The binder covers a mostly helical surface of a bacterial DUF4406 domain-containing protein. Short stretches of strand and loop complete the site, which mixes aromatic and aliphatic side chains with polar and charged ones.

Target sequence: MGTNTKKVYIAGKVTGLNYREAFTEFKKIEKDLIGQGYEVINPLEIVPSNNSWEDAMKICIRELTSCYAIYLLPNWHQSRGAKLEAHIASELGLEFTGEESCKNTILKIN

Starting design, an 85-residue minibinder: NHVSEAAAQGAKAKFKRVLLESIETNPNLTPAKKQILRVYVENLGERLLADARQARNMQEAQEVLKRFMRRASAIIKAYATPDDQ

A model of the two together, with the target as the first chain:
Amino acid sequence: MGTNTKKVYIAGKVTGLNYREAFTEFKKIEKDLIGQGYEVINPLEIVPSNNSWEDAMKICIRELTSCYAIYLLPNWHQSRGAKLEAHIASELGLEFTGEESCKNTILKIN
Amino acid sequence: NHVSEAAAQGAKAKFKRVLLESIETNPNLTPAKKQILRVYVENLGERLLADARQARNMQEAQEVLKRFMRRASAIIKAYATPDDQ
């Protein structure tokens, strides 16, 4: 515990029609996590605007491999990219946060 | 000291029982996805066991179980939810 290099990767849905809202939601979570003392990887800020999905995912996956945790936005499970990132995070043993989706699933199991 | 082997095995067993039941009863999973998730849960259960053996007390073992449940539940949800595209 107690590392000042803990990075958190934000994963969630981004759509053309909702891009401005997605950017605002990612930025809100980023600011919150920074306020908690984390370093944040915000994929909307690290991917050049004209990248293909594949090239964007390569950049994002590279950054994800250095993260301590993945933060799942509530709509993440609707996004092909966020699902792939979550799967990788699970295989790499990252912590899962962004508990709205996980909390609902846990309650349902119990 | 660490929790007993029985406690660590109990955490693994609870994890597998709960998650496998969730997989088998999920109407949004195809048979192929269920098989993928069964293998995933088996493998994750072994990683859970390794961590649970290092727990210093039952509270820590319960936290290990909670962390693995959170991770596994998210992945099951990902497989059960269609992509937008």

All structures and binding effects described here are computed, and none has been measured. Replacements are always in the binder, and each variant is compared with the working design, the best one so far. At first this is the starting design, which cannot be placed reliably on the target.

## Variant 1: K77H and D84T

With K77H in helix 3 and D84T in the loop after it, predicted affinity is lower. Neither this variant nor the starting design settles into a definite position, so contacts cannot explain the result.

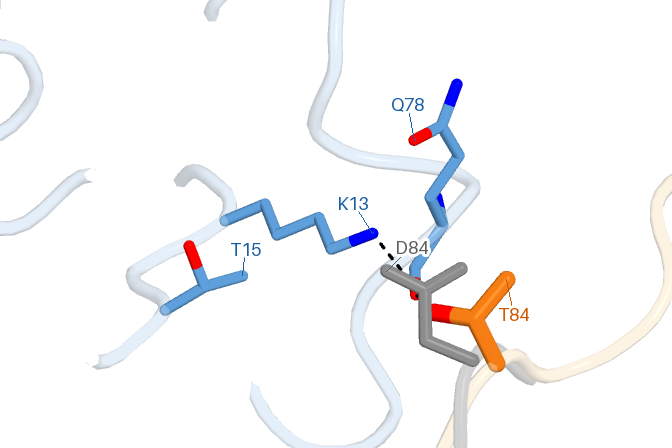
D84T near target K13, T15 and Q78, with the old side chain in gray, the new one in orange and target residues in blue. Throughout, dashed lines are the polar contacts of just the one model drawn; some don't hold up in repeat predictions, and the text doesn't count them.

## Variant 2: R71H and Y79T

R71H and Y79T, both in helix 3, are together predicted to impair binding. Each shortens a side chain, but the binder's placement remains uncertain and their effects cannot be separated.

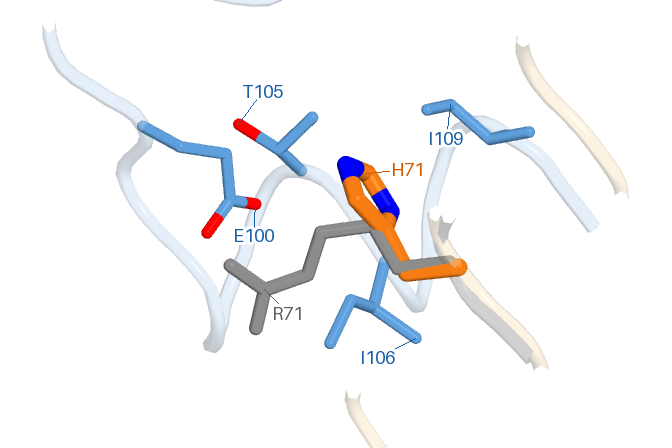
R71H near target E100, T105, I106 and I109, with the old binder superimposed on the new pose.

## Variant 3: A74Y and P82D

A74Y in helix 3 and P82D in the following loop leave predicted affinity about the same. The binder now has a defined position, with Y74 resting against target L72, W76, F96 and E100 and hydrogen bonding to the E100 backbone. Binder D82 finds no lasting partner. The new contacts bring no net predicted gain, and the pair is not kept.

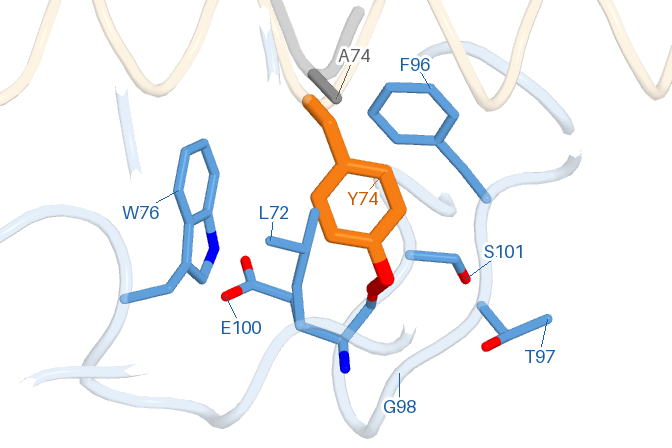
A74Y among target L72, W76, F96 and E100.

## Variant 4: Y79L

Y79L in helix 3 lowers predicted affinity. Leucine keeps a hydrophobic side chain but gives up the ring and its polar hydroxyl. Without a reliable placement before or after, the structural cause is unclear.

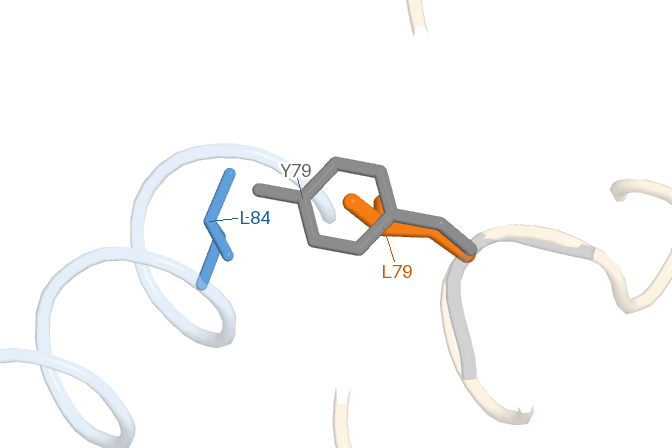
Y79L near target L84, with the old binder superimposed on the new pose.

## Variant 5: K77L

With K77L in helix 3, predicted affinity increases. The previously unplaced binder takes up a defined position, with L77 against target H77 and E99. Leucine plausibly covers the histidine ring and the glutamate's carbon chain without the cost of burying a lysine charge. This variant becomes the working design.

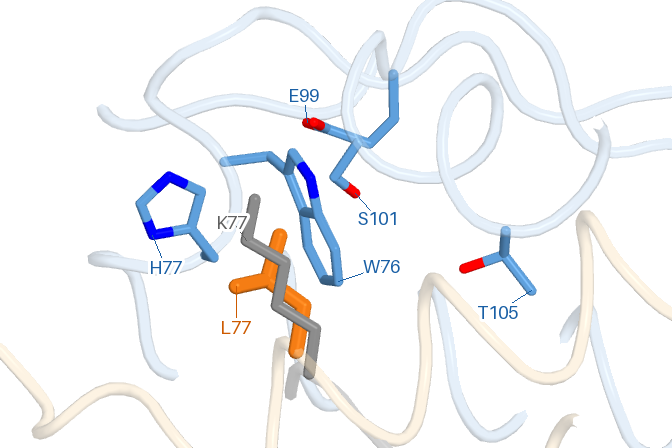
K77L beside target W76, H77, E99, S101 and T105.

## Variant 6: L19Y and R47K

Combining L19Y in helix 1 with R47K in helix 2 is predicted to impair binding. Binder L19 grazes target T105 and R47 hydrogen bonds to the backbone of target E91, whereas neither new residue holds a contact. Binder Y40 gains target S90, but binder Q62, S73 and I75 lose contacts with target N110, C102 and H87, respectively. Lysine may lack the reach of arginine, although either replacement could be responsible.

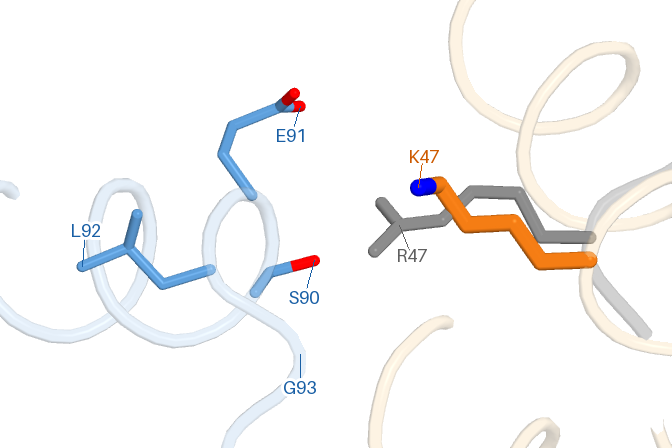
R47K beside target S90, E91, L92 and G93.

## Variant 7: K14S and T81L

After K14S in helix 1 and T81L in the terminal loop, predicted affinity decreases. Serine loses the lysine's contact with target I109. Binder L81 still touches target H77 and bonds through its backbone to target K83, but lacks threonine's hydrogen bond to H77 and its contact with target Q78. Other contacts are both gained and lost. The shorter side chain at 14 and the missing hydroxyl at 81 may each contribute.

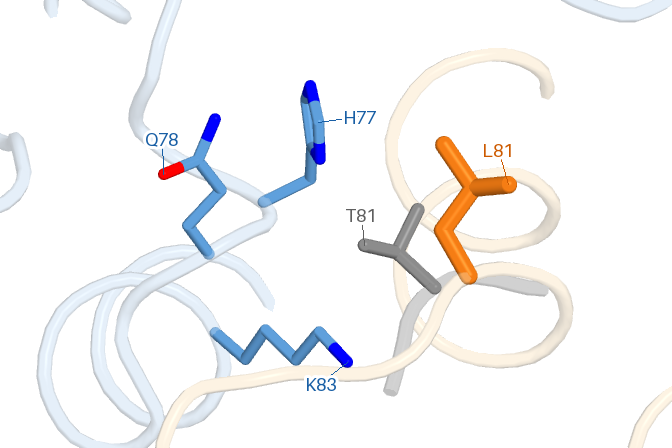
T81L beside target H77, Q78 and K83.

## Variant 8: L65F and K66Y

For L65F and K66Y, neighbours in helix 3, predicted affinity is lower. Binder L65 lies against target I109 and F65 does not, while Y66 keeps the lysine's contact with target I106. Binder K14 also leaves I109, and Q62 loses its hydrogen bond to target N110. The aromatic pair may fit poorly against this end of the target helix.

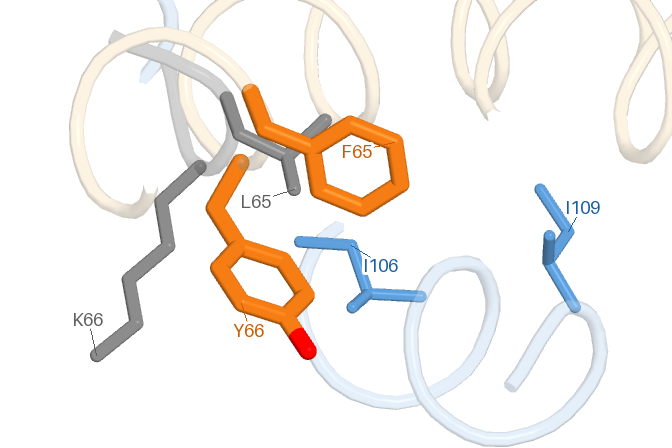
L65F and K66Y opposite target I106 and I109.

## Variant 9: S73A

S73A in helix 3 has little effect on predicted affinity. Serine touches target C102 and hydrogen bonds to target T105, and alanine touches both without the bond. Binder Q62 and M69 lose contacts with target N110 and I109. The hydroxyl appears dispensable, but with nothing gained, S73 stays.

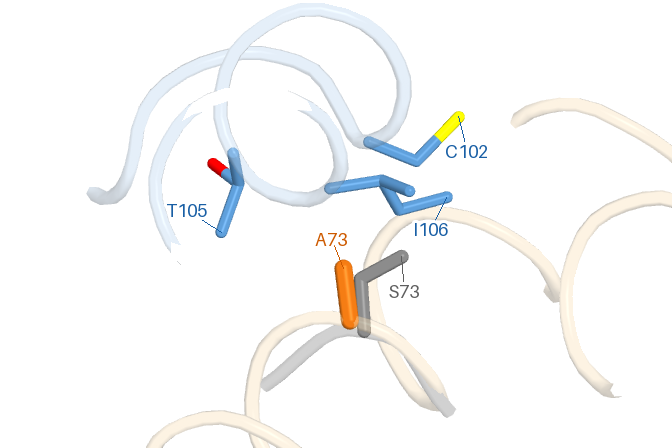
S73A beside target C102, T105 and I106.

## Variant 10: A74G

A74G in helix 3 is predicted to impair binding severely. The alanine methyl sits against target W76 and F96, and with glycine the binder can no longer be placed reliably. Glycine probably leaves these rings uncovered and loosens the helix. Tyrosine, tolerated in the starting background alongside P82D, does cover them.

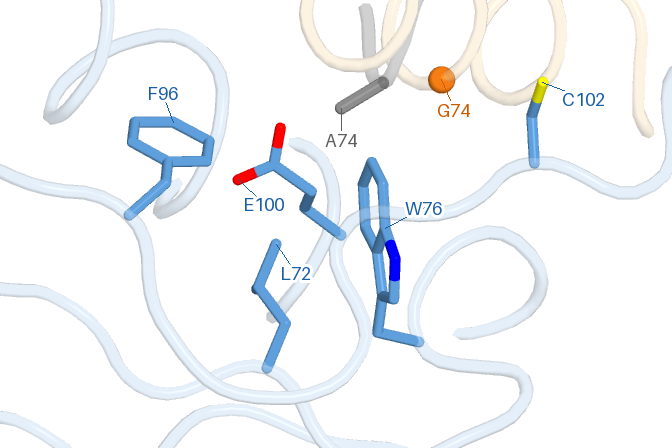
A74G near target L72, W76, F96, E100 and C102.

## Variant 11: Y79E

Y79E in helix 3 is predicted to improve binding. Tyrosine only leans on target H87, while glutamate keeps that contact and adds a hydrogen bond. A flexible polar side chain may suit the histidine better, which would also fit the earlier loss with leucine. Y79E joins K77L in the working design.

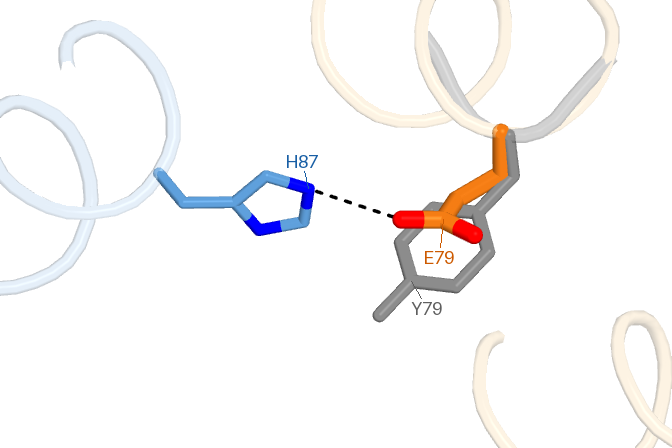
Y79E beside target H87.

## Variant 12: L77A

With L77A, predicted affinity is far lower. Leucine covers target W76 and H77 in the working design, and the alanine variant has no dependable placement. A methyl group is probably too small to reach across these rings.

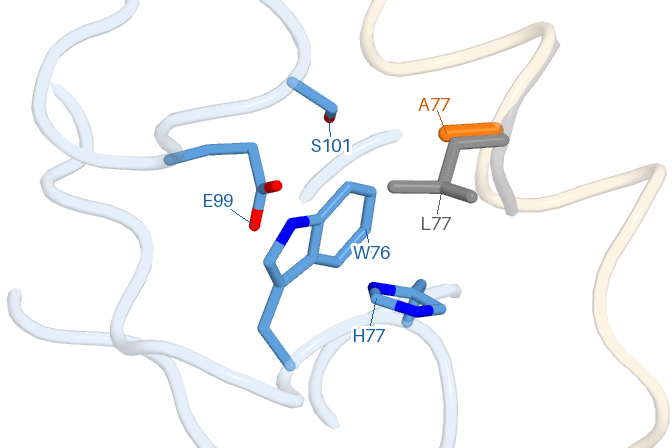
L77A near target W76, H77, E99 and S101.

## Variant 13: L77M and E79W

When L77M is paired with E79W, predicted affinity decreases sharply. Methionine touches target H77, E99 and S101 but loses leucine's contact with target W76. Tryptophan only brushes target H87, without the glutamate's hydrogen bond. Both losses could matter, and this variant does not separate them.

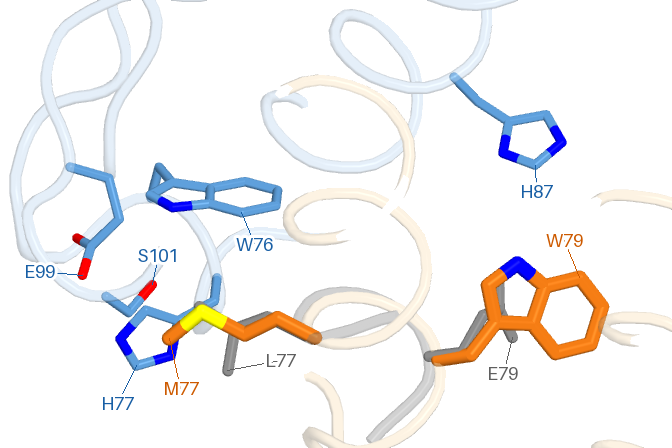
L77M and E79W with target W76, H77, H87, E99 and S101.

## Variant 14: L65D

L65D in helix 3 lowers predicted affinity. Leucine's contact with target I109 disappears, binder V18 leaves target K108, and binder M69 shifts from target T105 to I106. A short, charged side chain is likely a poor partner for isoleucine. Since phenylalanine also loses this contact in variant 8, shape may matter along with hydrophobicity.

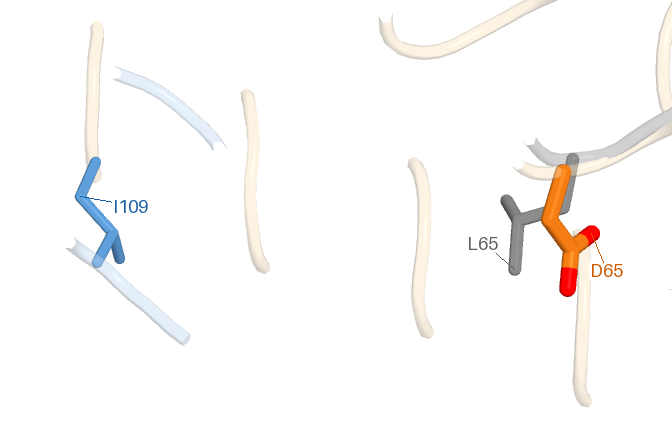
L65D opposite target I109.

## Variant 15: R67S

With R67S in helix 3, predicted affinity is essentially unchanged. Arginine lies along target E95 and forms a salt bridge with it. Serine makes a hydrogen bond instead, and binder R70 gains contact with target F96. These changes may offset one another, and the working design keeps R67.

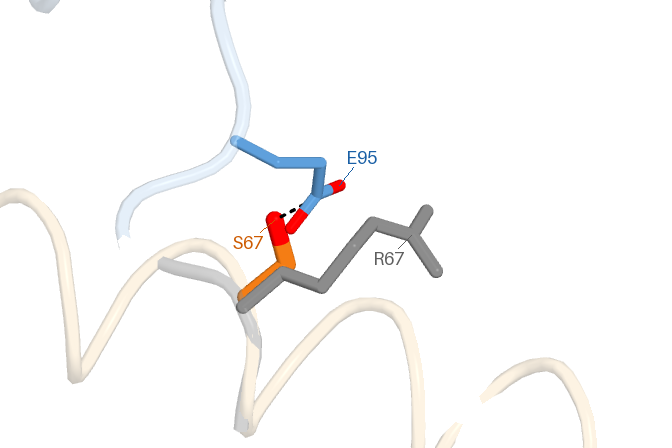
R67S beside target E95.

## Variant 16: E79R

E79R makes little difference to predicted affinity. Arginine stays against target H87 without the hydrogen bond, while binder R47 and D84 lose contacts with target E91 and K13. Tolerance of the charge reversal suggests that a long polar side chain matters more here than negative charge or that particular bond. E79 is retained.

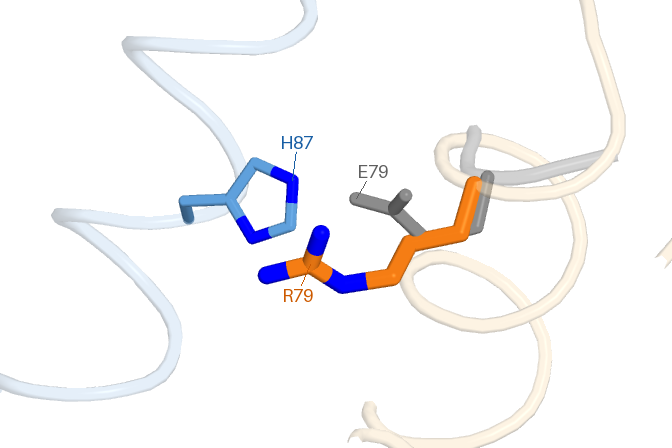
E79R beside target H87.

## Variant 17: L77W

L77W is predicted to impair binding. Tryptophan keeps leucine's contacts with target W76 and H77 and also reaches target S101, so lost contacts do not explain the result. The rigid indole may simply fit less comfortably. Taken with alanine, this points to a preference for intermediate size.

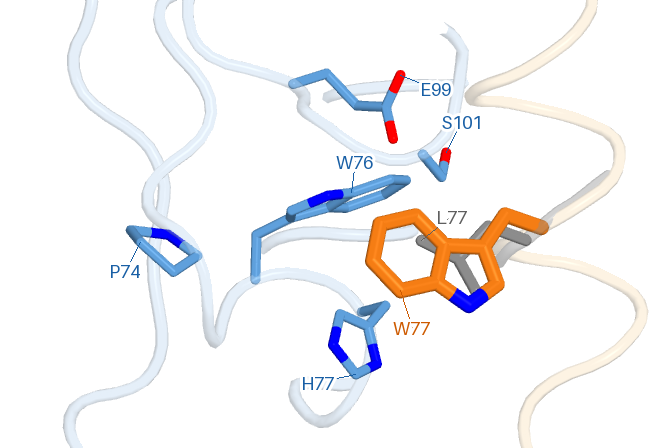
L77W among target P74, W76, H77, E99 and S101.

## Variant 18: I75Q and E79D

With I75Q and E79D in helix 3, predicted affinity is much lower. In the working design, I75 nestles against target A86, H87 and S90, and E79 hydrogen bonds to H87. The variant has no reliable position. Glutamine brings a polar amide to a largely nonpolar contact and aspartate shortens the reach toward the histidine, so either could be at fault.

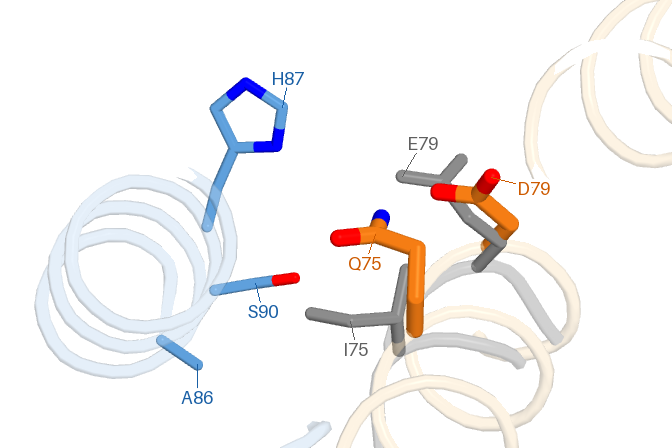
I75Q and E79D near target A86, H87 and S90.

## Variant 19: R67S and M69A

With R67S and M69A in helix 3, predicted affinity is higher. Serine again trades the salt bridge with target E95 for a hydrogen bond. Methionine presses on target T105 and I109, whereas alanine only skims these and target I106, and binder L19 now settles against T105. Because R67S alone is neutral in the same working design, the gain appears to depend on M69A, by itself or in combination. The smaller side chain may let helix 1 approach the target more closely. Both replacements are kept.

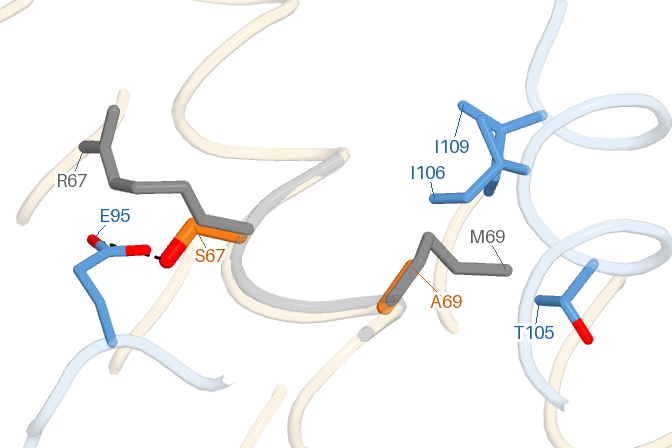
R67S and M69A with target E95, T105, I106 and I109.

## The final design

Variant 19 is the best design overall and carries R67S, M69A, K77L and Y79E. Its predicted affinity is far higher than that of the starting design, and its interface is modelled with confidence.

Final sequence: NHVSEAAAQGAKAKFKRVLLESIETNPNLTPAKKQILRVYVENLGERLLADARQARNMQEAQEVLKSFARRASAIILAEATPDDQ

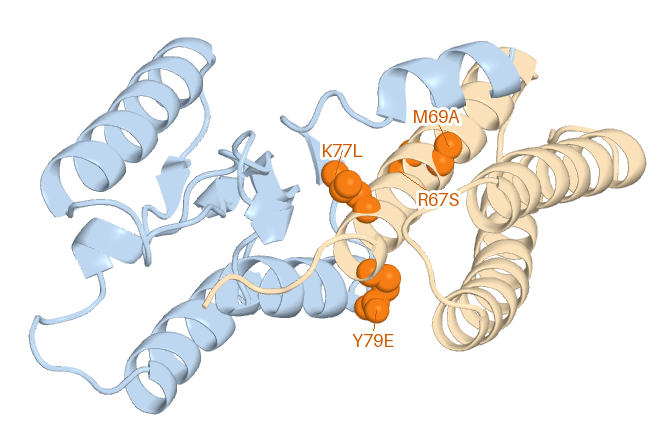
The final complex, with the target in pale blue, the binder in pale orange and side chains that differ from the start as orange spheres.

## What this target wants from a binder

The predictions favor an interface carried by helix 3, with a nonpolar centre: binder A74 on target W76 and F96, binder I75 on target A86, H87 and S90, and binder L77 on target W76, H77 and E99. Leucine is the best residue tried at 77, ahead of lysine, alanine and tryptophan. Position 74 appears to need at least a methyl group. Position 79, beside target H87, does best with a long polar side chain of either charge.

Along the target helix bearing T105 and I109, the predictions favor leucine at binder 65 and, with S67 present, alanine at 69, while binder K14, V18 and L19 add contacts from helix 1. Binder 67 accepts arginine or serine, and 73 accepts serine or alanine. Polar links surround the centre, including salt bridges from binder R47, R70 and D83 to target E91, E95 and K83, respectively, and a hydrogen bond from binder T81 to target H77, though none of these residues is tested alone.

The clearest things to avoid in the binder are glycine at 74 and alanine at 77, followed by aspartate at 65, lysine or tryptophan at 77, and leucine at 79. The pairs L77M with E79W and I75Q with E79D also bring large predicted losses, which cannot be assigned to a single replacement.